# Mutating a helical minibinder against a head decoration protein

The site on this head decoration protein from Weeksellaceae poses a problem of mixed chemistry. Its strands present aliphatic side chains, while the adjoining loops offer polar groups and backbone. A binder has to cover the nonpolar patches without stranding polar atoms away from water.

The target sequence is: MYIERKQEETPATSILHKVADIPNGVTIKTTGLANGTVIAEATPLYPDANGLYAVLGTAKVVEVAAANAVNYSVAKGHTLLVGQKLYKDASTNVDISAINTTDPTKDVVTVSATLGAKAIGGLLSQGNVAQSVAITGESHTVQAGRNVFASGWVIAVVNKNMSPEPANKPALVQYV

The starting binder, 73 residues long, is: SKELEERMEFFLKLAKNFEKRVMTSKFVNPPPWKRIWRFQLRELKKEIYKFPKDSKLFKKMKRILKRIERKLQ

Here is the predicted structure of the unmutated complex.
Amino acid sequence: MYIERKQEETPATSILHKVADIPNGVTIKTTGLANGTVIAEATPLYPDANGLYAVLGTAKVVEVAAANAVNYSVAKGHTLLVGQKLYKDASTNVDISAINTTDPTKDVVTVSATLGAKAIGGLLSQGNVAQSVAITGESHTVQAGRNVFASGWVIAVVNKNMSPEPANKPALVQYV
Amino acid sequence: SKELEERMEFFLKLAKNFEKRVMTSKFVNPPPWKRIWRFQLRELKKEIYKFPKDSKLFKKMKRILKRIERKLQ
């Protein structure tokens, strides 16, 4: 039994402790997310008026952006959608006006006003949502046209080095 | 025990952070957010009420939970 695990890596997991979940899990809308998009473990979720959930959109910056930039190069496989607002600061969000996907190595996110300078590895995060409530307990791959069923954890501890704390994190999830 | 105390301190920090979020958020009253916050409070109470009731840490957490509960009435 145990001898079958010859090349097992100890998986590095984002969630250190799972404490309390939403009974019977959650259904996540995937509208607009590309086929093959990974909703990673510990992805924050927020509810809609119909009892479904949406992913709190994020993207990882892959090219330095200047202080006055309105175009941000991000890694493929992000969860941002045109029409979302991005967090700039506690009182300010900016609109995503376009996402250009023509380059095979990156996407370019265009915003209505600068988010300021960004270093490689910086995070763009969806803002102006009421509040994220839970995180996913496991990873899921989007199949276009299908919603995702997931576990939703409302009380948990997350490794901030593996899943960075977004501006609009769930209230009872602690990043350590 | 040391492990119990560490778990109690962890939940005390969660309770304090939740109180701050509830007291400062613009989204307390619009539906469905009040229901969501009441659900989160209930789950937090379930965990906190597992601790020894005579503990100073428990009593501290209980006072925080009562303040949150009043705000969410």

In the starting complex, the binder's first helix lies against target V19, V157, A171, L172 and Q174. Its second helix runs from target P47 and Q131 across V154 and I155, and a connecting loop reaches target A130.

Nothing here is measured in a laboratory: the structures are predictions, and each effect is judged from the computed interface. Every variant is built on and compared with the baseline, the best design up to that point.

## F to Y at position 11

This mutation in the first helix is predicted to stabilize the complex. F11 rests against target V19, whereas the tyrosine only grazes V19 and I155. Elsewhere, binder R21, W33 and Q40 gain contact with target Q131, V133 and V154, respectively. The benefit may therefore come from a subtle reseating of the binder. Y11 joins the baseline.

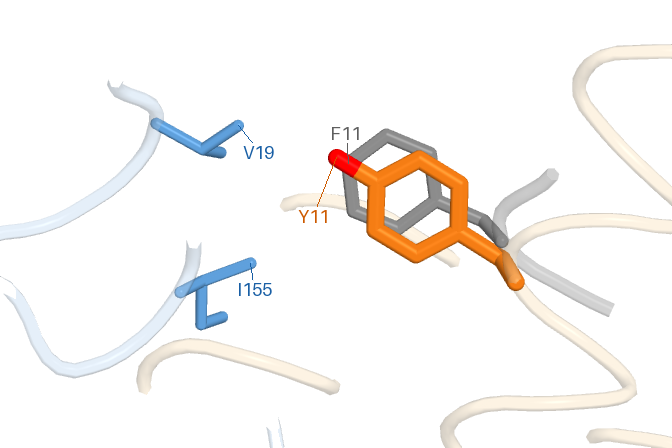
F to Y at position 11 beside target V19 and I155, with the old side chain gray, the new one orange and target residues blue. Throughout, dashed lines are the polar contacts of just the one model drawn; the text counts only contacts that most of the models share.

## R to Q at position 21

The modelled interface is about as good with glutamine at this first-helix position. Arginine hydrogen bonds to target Q131 and the K169 backbone. Glutamine gives up those bonds but still lies against Q131 and A171, which suggests that the bonds bring little net benefit. The baseline keeps R21.

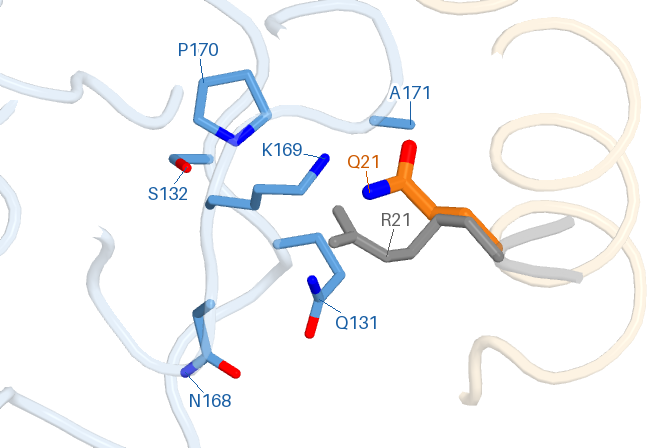
R to Q at position 21, with target Q131, S132, K169 and A171.

## W to Y at position 33

With tyrosine at this position in the second helix, the modelled interface improves. The smaller ring retains tryptophan's contacts with target P47, Q131 and V133, lets go of A130, and adds a hydrogen bond to the Q131 backbone. Binder P32 also reaches target A49, while binder F27 leaves A130. Tyrosine probably suits this spot because it can both cover nonpolar side chains and satisfy a backbone group. Y33 is carried forward.

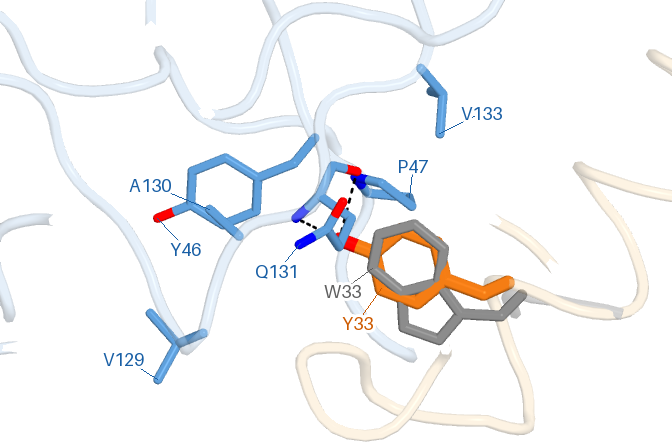
W to Y at position 33, with target P47, A130, Q131 and V133.

## W to Y at position 37

One turn along the helix, this mutation leaves predicted stability essentially unchanged. W37 has no persistent target contact in the baseline, and tyrosine merely brushes target Q131, so there appears to be little at stake. W37 stays.

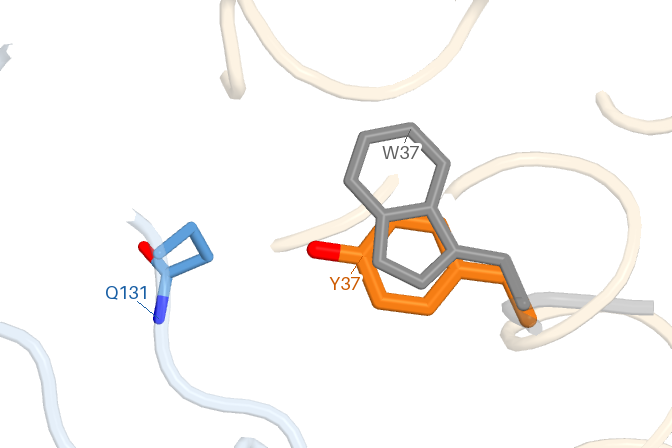
W to Y at position 37, with target Q131.

## Y to D at position 33

Aspartate is predicted to destabilize the complex severely. The ring's contacts with target P47, Q131 and V133 vanish, leaving a hydrogen bond from the binder's backbone to Q131. Binder P32 also loses target P47 and D48. A short, charged side chain presumably cannot cover the surface that either aromatic residue covers. The baseline retains Y33.

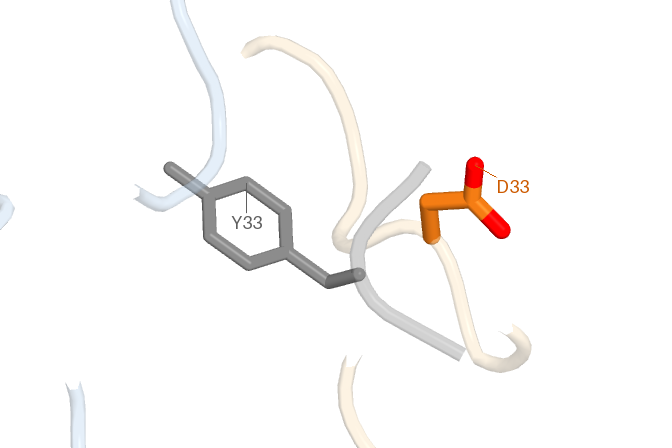
Y to D at position 33, with the old binder laid onto the new pose and no target residue near enough to be drawn.

## Q to M at position 40

Methionine makes no appreciable difference to the modelled interface. Q40, in the second helix, sits against target V154 and L172 and hydrogen bonds to the V133 backbone. Methionine trades that bond for nonpolar contact with V133 and keeps the other neighbours. For a similarly slender, flexible side chain, the exchange seems to be even. Q40 remains.

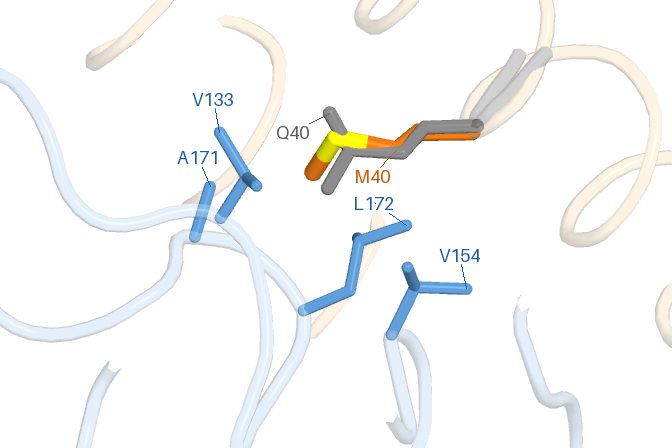
Q to M at position 40, with target V133, V154 and L172.

## R to Y at position 21

Here the modelled interface deteriorates. Tyrosine preserves contact with target Q131 and A171 and the hydrogen bond to the K169 backbone, but loses the bonds that arginine now makes to Q131 and the S132 backbone. Binder P32 also slips off target A49. Since glutamine sheds hydrogen bonds without penalty, the rigid ring's bulk is the likelier cause. The mutation is dropped.

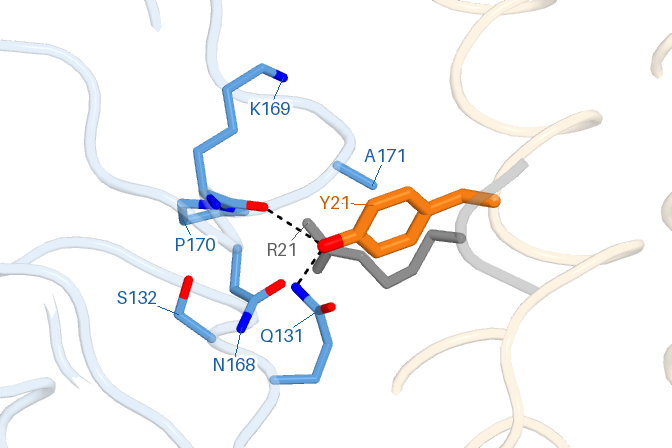
R to Y at position 21, with target Q131, S132, K169 and A171.

## F to L at position 27

Predicted stability holds steady with leucine in the binder's connecting loop. Both side chains lean on target Q131, so an aliphatic group apparently serves as well as the ring. The baseline keeps F27.

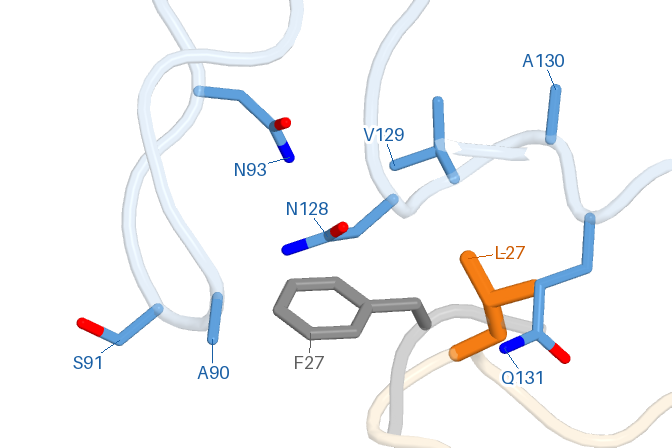
F to L at position 27, with target N128, V129, A130 and Q131.

## R to T at position 21

The modelled interface is neither better nor worse with threonine. It makes none of arginine's hydrogen bonds, yet still touches target Q131 and A171. Meanwhile, binder N17 bonds to the target A171 backbone, and binder F27 gains target V129 and A130. These gains may compensate, but arginine again looks dispensable. The baseline is unchanged.

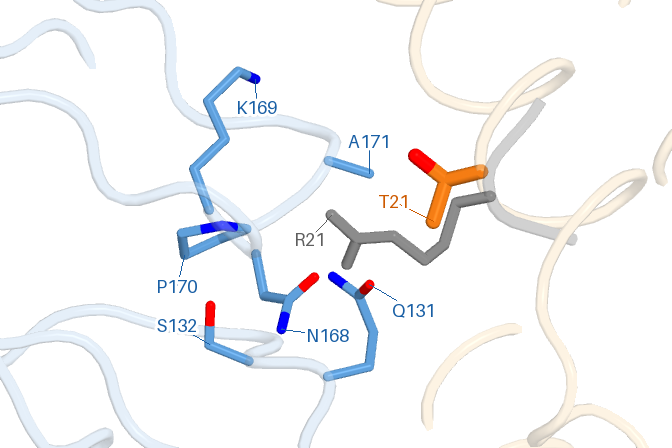
R to T at position 21, with target Q131, S132, K169 and A171.

## F to Y at position 18, P to L at position 32 and L to I at position 44

Together, these mutations are predicted to destabilize the complex. In the first helix, Y18 keeps phenylalanine's contact with target L172 and adds A171. In the second, L32 keeps target P47 and D48 but loses proline's contact with A49, while I44 meets target I155 and L172 just as leucine does. Such modest changes do not explain the result, and no single mutation can be blamed. None is kept.

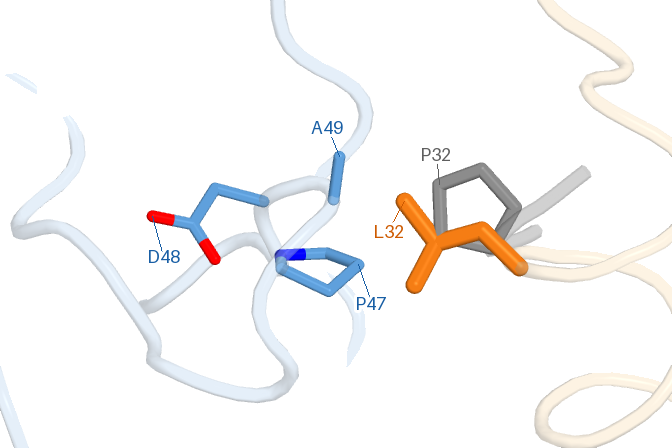
P to L at position 32, with target P47, D48 and A49.

## L to H at position 44

The modelled interface deteriorates sharply with histidine. Leucine nestles against target I155 and L172, but the variant yields no reliable binding arrangement, so its contacts cannot be described. A polar imidazole is plausibly a poor partner for these aliphatic side chains. L44 stays.

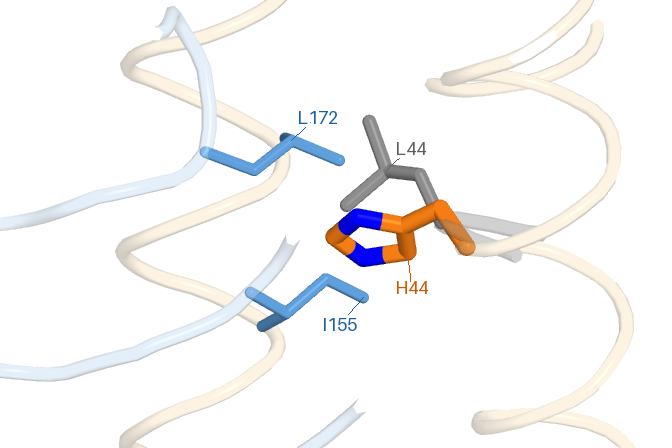
L to H at position 44, with target I155 and L172.

## Q to F at position 40

This mutation is predicted to destabilize the complex greatly. Like methionine, phenylalanine touches target V133, V154 and L172 and forfeits the backbone hydrogen bond, so losing that bond is unlikely to be the whole explanation. More probably, the broad ring fits badly and shifts the binder. Consistent with that, binder K13 loses target Q174 and binder P32 loses target A49. The baseline retains Q40.

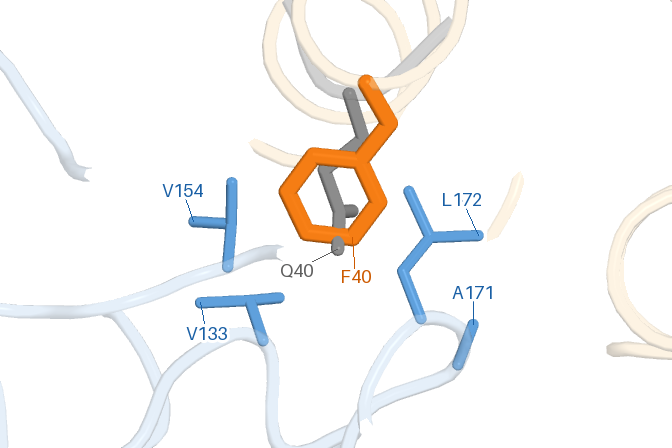
Q to F at position 40, with target V133, V154 and L172.

## F to Y at position 27

Adding a hydroxyl to this loop residue makes the modelled interface deteriorate. Phenylalanine and leucine both reach target Q131, whereas tyrosine forms no lasting target contact, although binder Y33 picks up target A130. The hydroxyl may be hard to accommodate where the nonpolar side chains sit. F27 is retained.

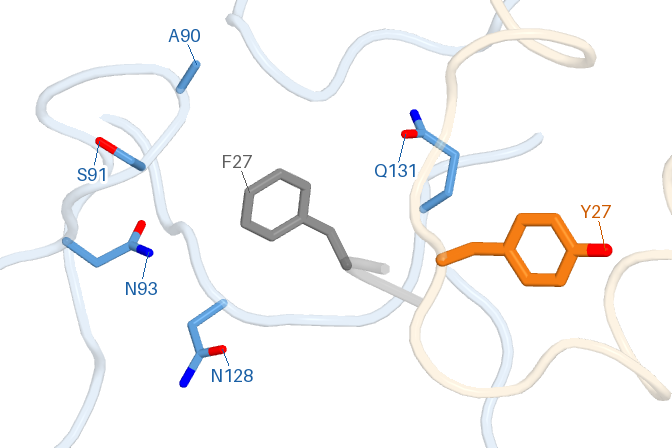
F to Y at position 27, with target N93, N128 and Q131.

## E to N at position 43

A large destabilization is predicted for this second-helix mutation. Both residues touch target A20, and the only loss is the distant contact between binder K13 and target Q174. Glutamate's charge or greater helix propensity could matter, but the contacts do not account for the effect. E43 stays.

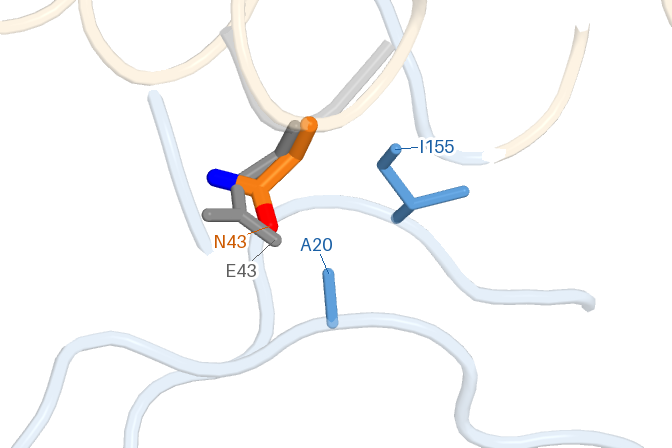
E to N at position 43, with target A20 and I155.

## K to N at position 13, R to Q at position 21 and P to E at position 30

This combination is predicted to stabilize the complex. In the first helix, N13 hydrogen bonds to target Q174, which lysine simply rests against. Q21 keeps contact with target Q131 and A171 and the bond to the K169 backbone, but gives up the bonds to Q131 and S132. In the loop, neither P30 nor E30 holds a target contact, though binder K26 gains a bond to the target N128 backbone and binder F27 gains target V129 and A130.

Glutamine alone is neutral on an earlier baseline, and the other mutations are never tested separately, so the credit belongs to the set. All three are kept.

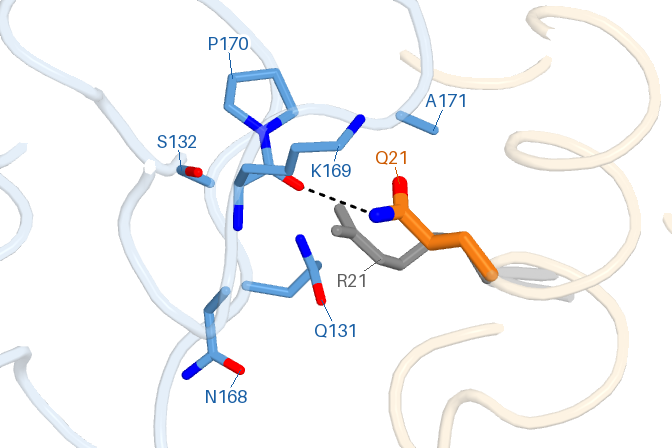
R to Q at position 21, with target Q131, S132, K169 and A171.

## What the target asks of a binder

The best design overall combines Y11, N13, Q21, E30 and Y33. Its modelled interface is confidently placed and much improved over the start.

Its sequence is: SKELEERMEFYLNLAKNFEKQVMTSKFVNEPPYKRIWRFQLRELKKEIYKFPKDSKLFKKMKRILKRIERKLQ

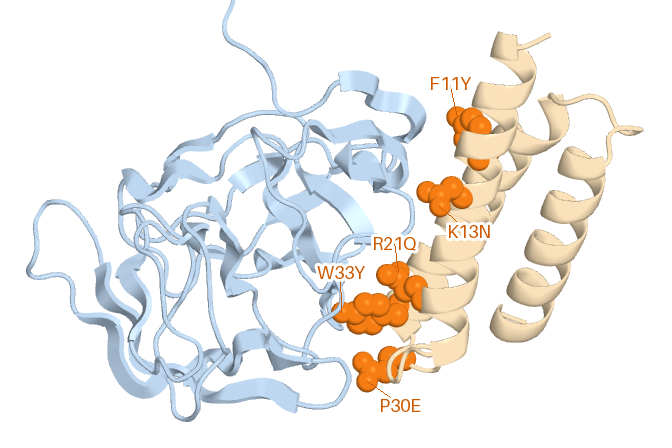
The final complex, with the target pale blue, the binder pale orange and side chains that differ from the start as orange spheres.

The predictions favor nonpolar cover for target L172, supplied by binder L14, F18 and L44, with binder F10 against target V157 and binder I36 and F39 around target I22. At binder position 33 they favor tyrosine, whose ring spans target P47 and V133 while its side chain bonds to the Q131 backbone. Position 40 suits a slender glutamine or methionine, position 27 a nonpolar phenylalanine or leucine, and position 21 accepts arginine, glutamine or threonine. Tyrosine at 11 and glutamate at 43 are preferred for less evident reasons, and N13 and E30 are supported only in combination with Q21.

The predictions argue most strongly against aspartate at 33, phenylalanine at 40, asparagine at 43 and histidine at 44, and also against tyrosine at 21 or 27. Across this site, they favor matching a side chain's shape and polarity to its neighbours over simply adding bulk or hydrogen bonds.